Designing a minibinder against a DUF3861 domain-containing protein

Target, a DUF3861 domain-containing protein: MPGHRFRITVEALNDRKGDPVDKAPLSFEVENHDDILGIVERIKSREDLNFGEDKSAAFAVGLKLFSEVMIENRKHPVFAPLREAFKEFMVGLKKGPQQ

Starting binder: QSVYEIVESFLFEDPKEVAEDVEFIAAVSDSDEYVIEFILQLFREEKYPLKSKESPKELYKELKKKLPDYAKDIESLYEEVKNE

Co-folded model of the target and the binder:
Amino acid sequence: MPGHRFRITVEALNDRKGDPVDKAPLSFEVENHDDILGIVERIKSREDLNFGEDKSAAFAVGLKLFSEVMIENRKHPVFAPLREAFKEFMVGLKKGPQQ
Amino acid sequence: QSVYEIVESFLFEDPKEVAEDVEFIAAVSDSDEYVIEFILQLFREEKYPLKSKESPKELYKELKKKLPDYAKDIESLYEEVKNE
Repeated sequence: MPGHRFRITVEALNDRKGDPVDKAPLSFEVENHDDILGIVERIKSREDLNFGEDKSAAFAVGLKLFSEVMIENRKHPVFAPLREAFKEFMVGLKKGPQQ
Repeated sequence: QSVYEIVESFLFEDPKEVAEDVEFIAAVSDSDEYVIEFILQLFREEKYPLKSKESPKELYKELKKKLPDYAKDIESLYEEVKNE
């Protein structure tokens, strides 16, 4: 089953002093087994998270991009300290709020 | 990277380790369809024997243990592939 394909672009706007940055944007294409844009909308709709629109999008996009690399490189030692905690985090996130 | 390519990376792993990895993938994924396709391809990889010399039946048992929410799907897929 082919994945969903996306183009990701990161454009620097201002530095920490507020000065404009004149650099070419970073752009790259990825494949994700989930529809990232659909996940963005679901995260935005989560009243229990309440991150705001832009932060919800950043959270969802970051989460799916990072986790896809983990799936594709599951034995890489860089992930070893995080693997169990990340699984528990994802299970909790997907279940939603608990009382 | 396609499900088939990821499944090929499981070559030479024992069934318990494979089931743990599938459990992780299922936790990360928001698509039951993706998880089900992944399991189907694992059962079909009998052409590429897993590291262990145990039968596909051992993989079946470990998957049901680690993925109870998918137990009925796992049973149906296992029977389907056995009859191919």

All structures and binding effects here are computed, not measured.

Q: What is the expected affinity change for the binder with Glu20→Ser and Glu23→Ser?

A: None to speak of. In the binder's second helix, Glu20 only grazes target Arg83, and Ser23 replaces a salt bridge to target Lys87 with a hydrogen bond. Both charges seem dispensable. The starting binder remains the current lead.

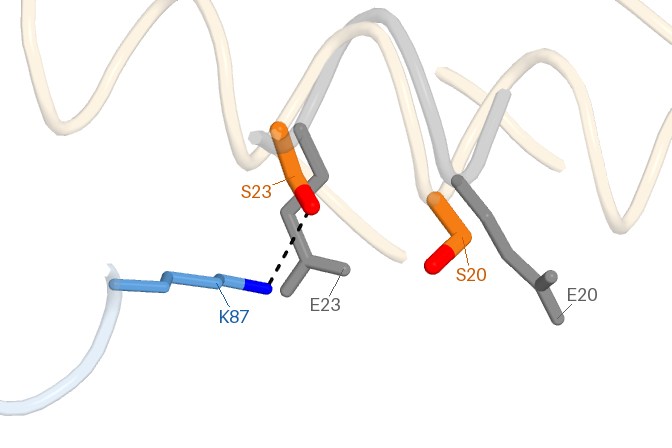
Glu20→Ser and Glu23→Ser near target Lys87, with old side chains gray, new ones orange and target residues blue. Each close-up shows one of several predicted models, with close polar atoms joined by dashes; the text goes by what most predictions agree on, which may be fewer bonds.

Q: How does binding shift, if at all, with Glu23→Trp and Phe24→Asn?

A: It is predicted to shift downward. Trp23 rests against target Lys87 without the salt bridge. Small, polar Asn24 gives up the ring's contacts with target Met70, Arg83, Phe86 and Lys87, probably the greater loss, since the previous design tolerates losing that bridge.

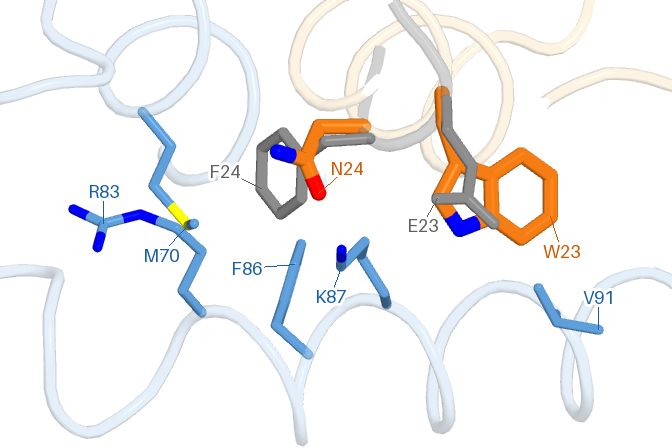
Glu23→Trp and Phe24→Asn with target Met70, Arg83, Phe86 and Lys87.

Q: Is the binder improved by Gln1→Ser and Val28→Leu?

A: It appears so, and this design becomes the current lead on predicted binding. Late in the second helix, Leu28 keeps valine's contacts with target Lys64, Ile71 and Phe86 and also reaches Ser67, Met70 and Met90, plausibly filling a largely hydrophobic patch better. The binder's terminal Ser1 gains a backbone hydrogen bond with target Glu72, so either substitution may contribute.

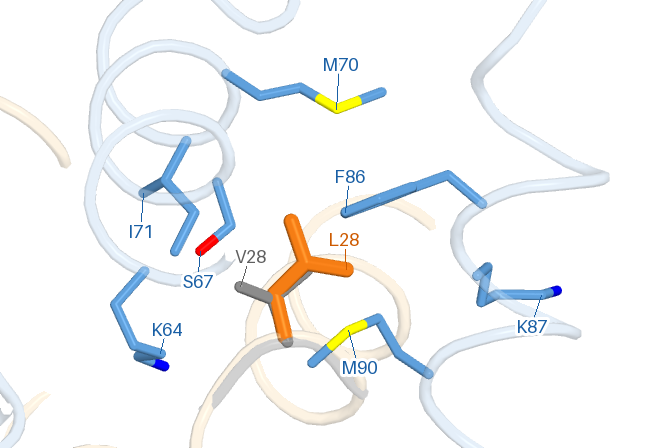
Val28→Leu among target Ser67, Met70, Ile71, Phe86 and Met90.

Q: How would you characterise the impact of Asp21→Gln and Phe24→Asp on the bound state?

A: It is strongly destabilised in the model. In the second helix, Asp21 forms salt bridges with target Arg74, Lys75 and Arg83, while neutral Gln21 only hydrogen-bonds to Arg74. Asp24 pairs with target Lys87 but abandons the ring's packing and approaches the like-charged target Glu84.

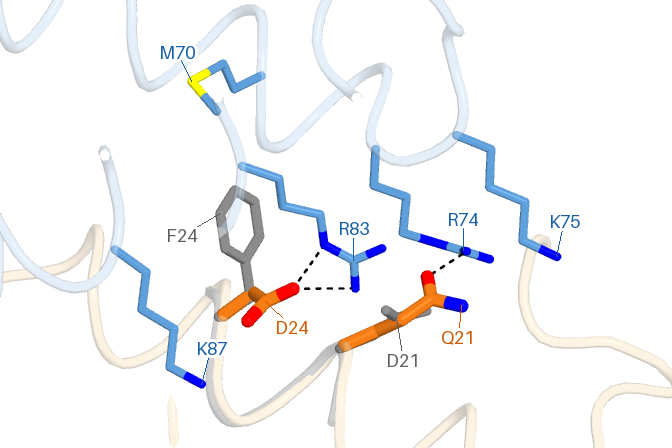
Asp21→Gln and Phe24→Asp with target Met70, Arg74, Lys75, Arg83 and Lys87.

Q: Does the design with Glu13→Met and Asp30→Tyr gain or lose affinity?

A: It gains predicted affinity and becomes the current lead. Both are loop positions. Met13 trades salt bridges with target Arg74 and Lys75 for packing against Lys75. Tyr30 removes a negative charge beside target Asp34 and lies against Asp34, Ile39, Arg42 and Lys94. Either change could be responsible.

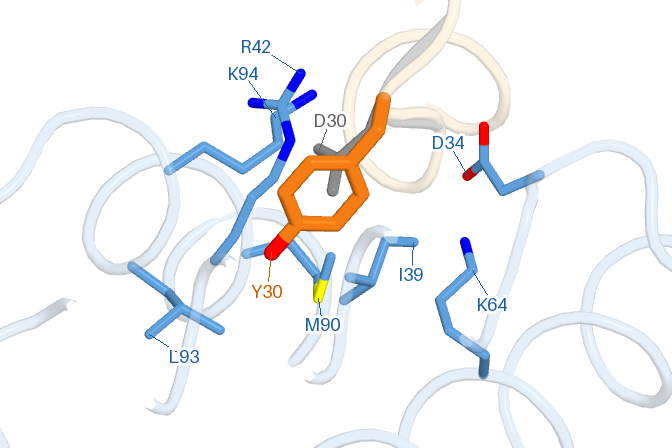
Asp30→Tyr with target Asp34, Ile39, Arg42 and Lys94.

Q: How do Tyr30→Asp and Phe38→Leu look for binding?

A: Unremarkable, with predicted binding about unchanged, so the current lead stays. Asp30 sits near target Asp34 again, but a salt bridge to target Arg42 may compensate. Position 38, in the third helix, makes no lasting target contact with either residue. Tyrosine is apparently not essential at 30 here.

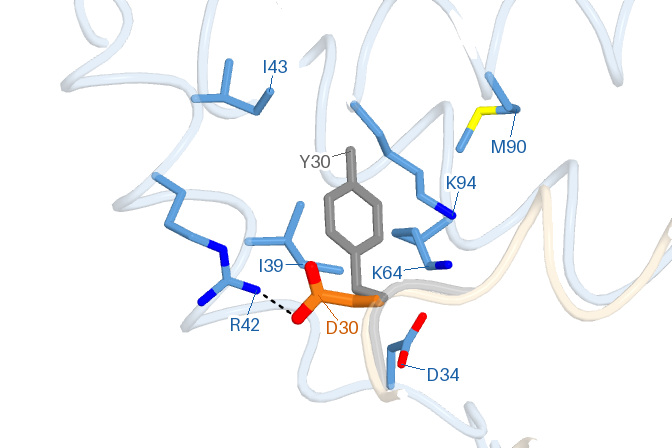
Tyr30→Asp with target Asp34, Ile39, Arg42 and Lys94.

Q: What affinity change is expected from Ile25→Leu and Ser31→Pro?

A: A large decrease. In the second helix, Leu25 still touches target Ile71, as isoleucine does. In the following loop, Pro31 loses the backbone hydrogen bond to target Asp34. Proline lacks an amide hydrogen and restricts the backbone, a plausible cause, although the altered shape at 25 may also matter.

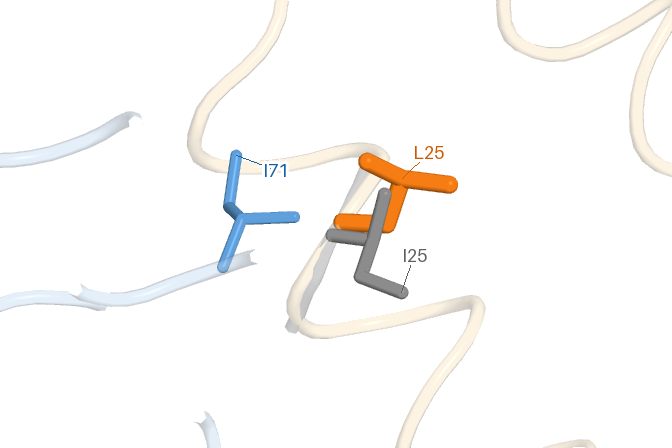
Ile25→Leu beside target Ile71.

Q: Which way, if any, does binding shift with Ser2→Asn and Ser31→Asp?

A: Upward, by prediction, making this the current lead. Ser2 hardly reaches the target, whereas the Asn2 amide hydrogen-bonds to target Glu68 and Glu72, and binder Ser1 moves toward target Met1 and Pro2. Asp31 keeps the backbone bond to target Asp34 but brings like charges together, so Asn2 is the likelier contributor.

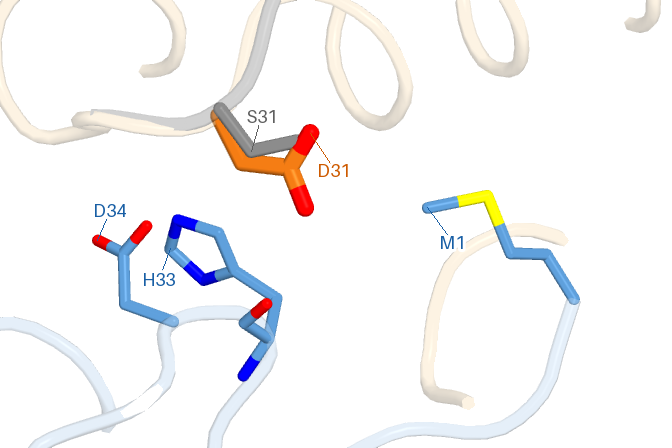
Ser31→Asp with target Met1, His33 and Asp34.

Q: Do Phe10→Asp and Phe24→Tyr improve the binder?

A: It appears not; modelled binding worsens sharply. Phe10, in the first helix, lies against target Arg74, and Asp10 loses that contact despite its complementary charge. Tyr24 keeps target Arg83 and Lys87 but exchanges Met70 for Arg74, perhaps because its hydroxyl suits the nonpolar spot poorly.

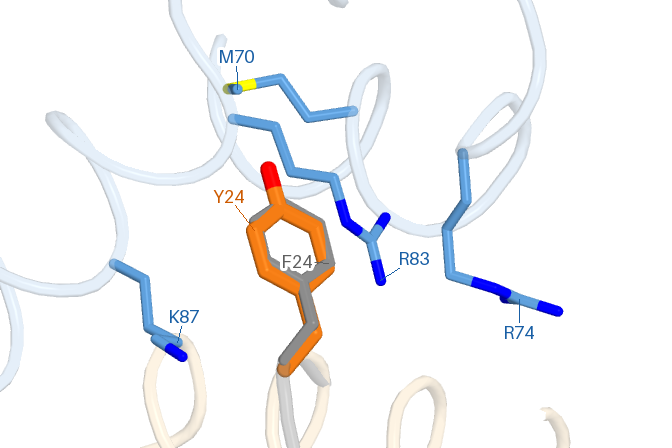
Phe24→Tyr with target Met70, Arg74, Arg83 and Lys87.

Q: What do Ser1→Thr and Ala27→Asp do to the bound state?

A: They are predicted to destabilise it. Thr1 settles against target Glu68 and Glu72, while binder Asn2 loses its hydrogen bonds to both, suggesting competition. In the second helix, Asp27 keeps the backbone bond to target Lys94 but places a charge against hydrophobic target Val91.

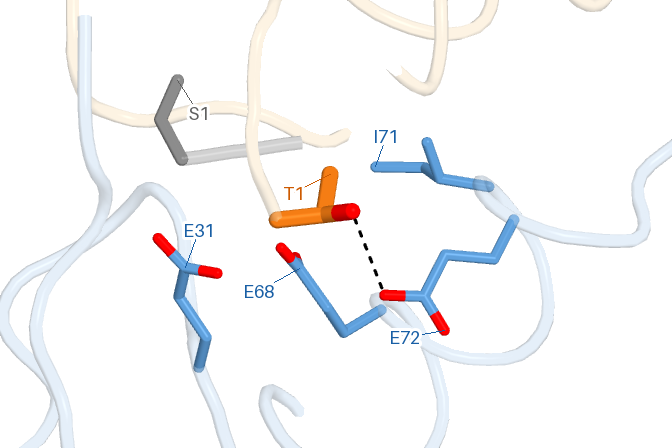
Ser1→Thr near target Glu31, Glu68 and Glu72, with the old binder laid onto the new pose.

Q: Is affinity gained or lost with Phe10→Lys and Asp31→Tyr?

A: Much of the predicted affinity is lost. Lys10, like Asp10, fails to replace the ring's contact with target Arg74, and binder Ser9 loses its hydrogen bond to that arginine. Tyr31 spreads over target Asp34, Asp35, Ile39 and Arg42 without rescuing the design. Losing Phe10 is the common suspect.

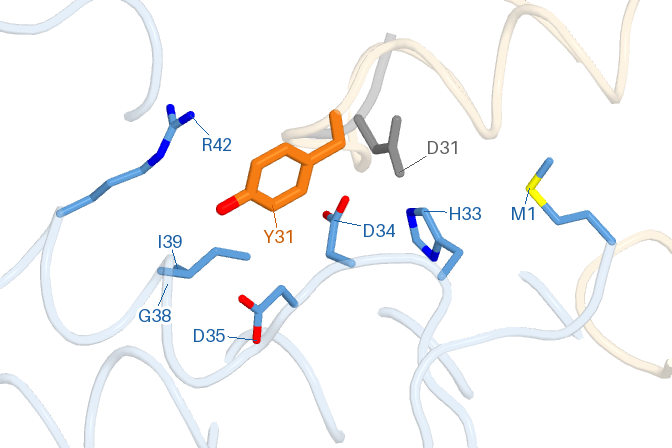
Asp31→Tyr with target Asp34, Asp35, Ile39 and Arg42.

Q: How does the pairing of Asp21→Arg and Glu23→Ile look for binding?

A: Very poor in the prediction, and the pose is too uncertain to read contacts from. Both acids form salt bridges in the current lead. Arginine at 21 would face target Arg74, Lys75 and Arg83, so repulsion is a reasonable inference.

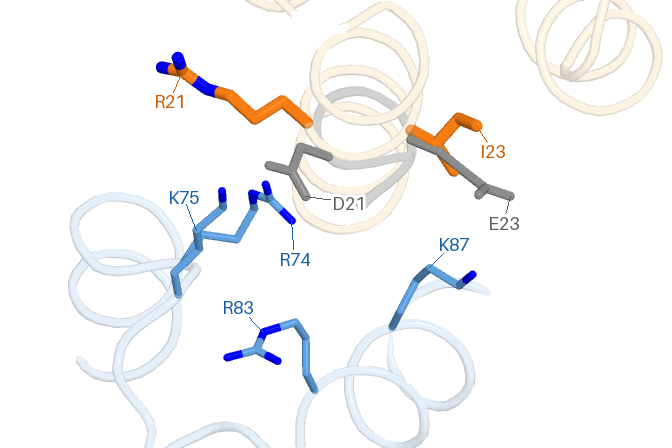
Asp21→Arg and Glu23→Ile with target Arg74, Lys75, Arg83 and Lys87.

Q: What is the expected affinity change with Asp21→Glu and Tyr34→Leu?

A: A decrease. The longer Glu21 still pairs with target Arg74 and Arg83 but misses Lys75, hinting that reach matters alongside charge. In the third helix, Leu34 still meets target His33, though without an aromatic face. Binder Ser1 also loses contacts.

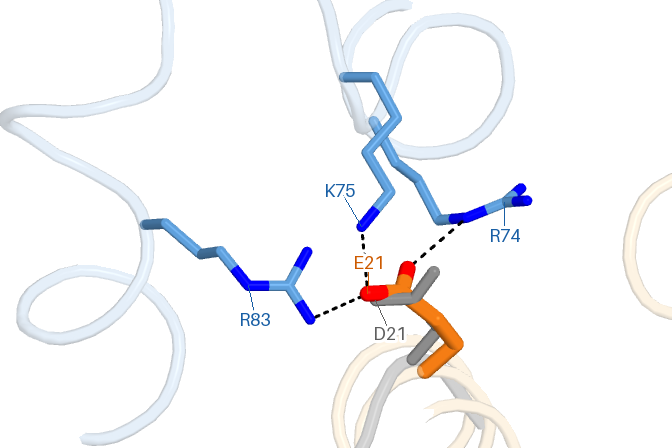
Asp21→Glu with target Arg74, Lys75 and Arg83.

Q: Can you say how binding shifts with Asn2→Gln and Tyr34→Thr?

A: It shifts far downward in the model. Gln2 keeps the hydrogen bonds to target Glu68 and Glu72, and Thr34 touches target His33 and bonds to its backbone. Binder Ser29 stops resting against His33, but the contacts hardly explain so large a drop.

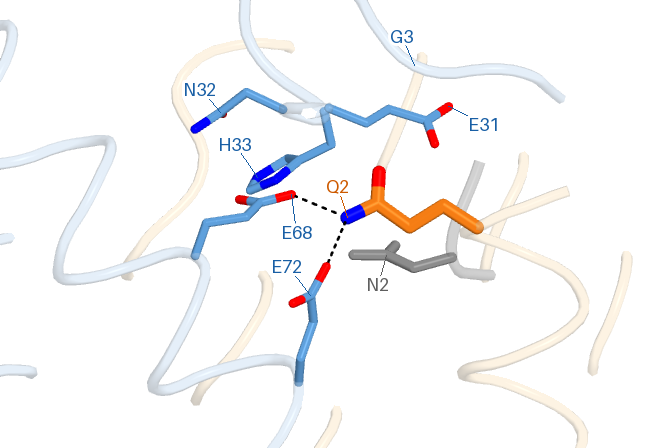
Asn2→Gln with target Glu31, Glu68 and Glu72.

Q: Is the current lead improved by Ile25→Val and Tyr30→Asp?

A: It appears not; predicted binding worsens greatly. The shorter Val25 only skims target Ile71. Asp30 exchanges the ring's broad packing for a salt bridge to target Arg42. That exchange is tolerated in an earlier background, so suspicion falls on Val25, without proof.

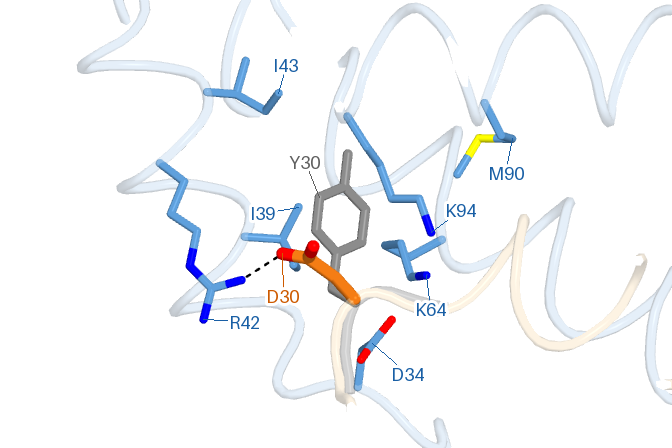
Tyr30→Asp with target Asp34, Ile39, Arg42, Lys64 and Lys94.

Q: How is the bound state affected by Ile6→Gln and Phe24→Glu?

A: It is predicted to be much less stable. Gln6, in the first helix, makes closer contact than isoleucine, meeting target Ile71 and Glu72. Glu24 gains a salt bridge to target Arg83 but loses Met70 and Lys87. As with Asp24, charge seems a poor replacement for the ring.

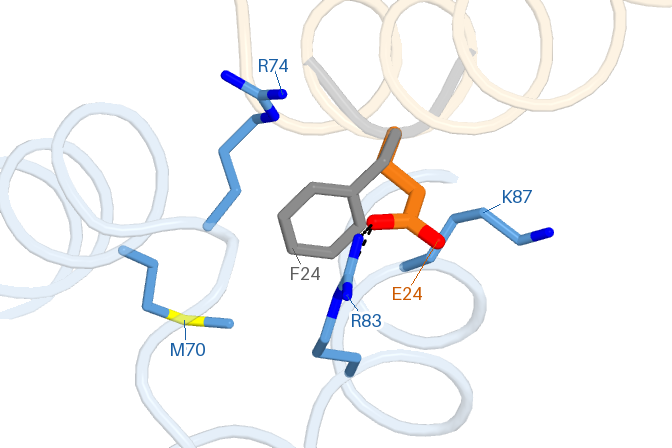
Phe24→Glu with target Met70, Arg83 and Lys87.

Q: Does the design with Ile6→Leu and Ala27→Ser gain or lose affinity?

A: Neither; computed affinity is about the same, and the current lead stays. Leu6 rests on target Ile71, while Ser27 touches target Lys87 and keeps the backbone bond to Lys94. These modest changes appear tolerated.

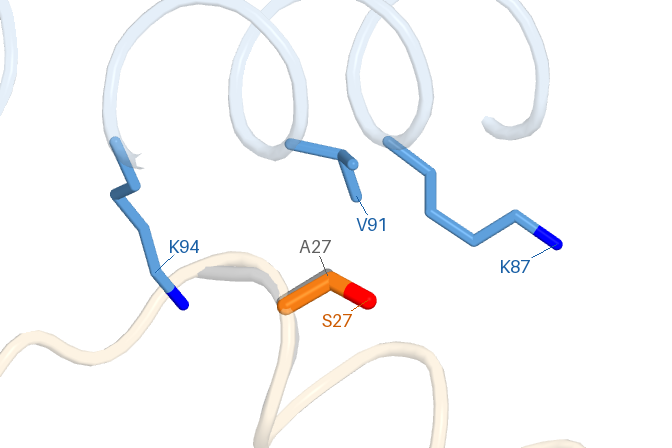
Ala27→Ser with target Lys87, Val91 and Lys94.

The best design carries Gln1→Ser, Ser2→Asn, Glu13→Met, Val28→Leu, Asp30→Tyr and Ser31→Asp. It has a confidently modelled interface and is predicted to bind far better than the starting binder.

Final binder: SNVYEIVESFLFMDPKEVAEDVEFIAALSYDDEYVIEFILQLFREEKYPLKSKESPKELYKELKKKLPDYAKDIESLYEEVKNE

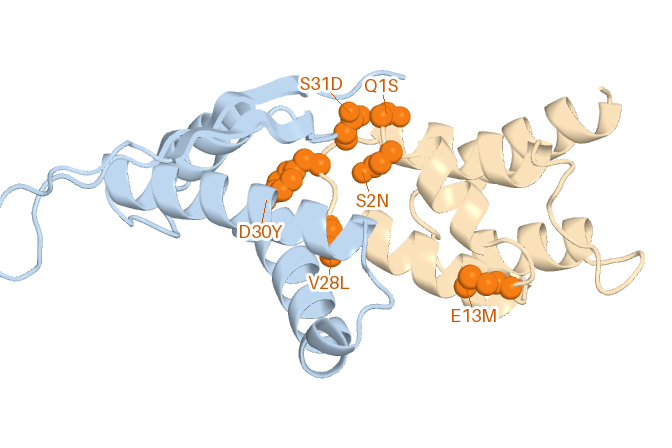
The final complex, with the target pale blue, the binder pale orange and side chains differing from the start as orange spheres.

Because substitutions come in pairs, preferences at single positions are inferences. The predictions favor a hydrophobic face on the binder's second helix, with Phe24, Ile25 and Leu28 covering target Met70, Ile71, Phe86 and Met90. Beside it, they favor a short acid at 21 for target Arg74, Lys75 and Arg83, and Phe10 against Arg74. At the edges, they favor Ser1 with Asn2, whose amide reaches target Glu68 and Glu72, Tyr34 against target His33, and a loop at 30 and 31 whose backbone can bond to target Asp34.

Binder positions 20, 23 and 38 seem more forgiving, and position 30 can take tyrosine or, in some backgrounds, aspartate. The predictions argue against polar or charged replacements for Phe10 and Phe24, neutral or positive residues at 21, reshaping Ile25, an acid at 27, proline at 31 and removing the ring at 34.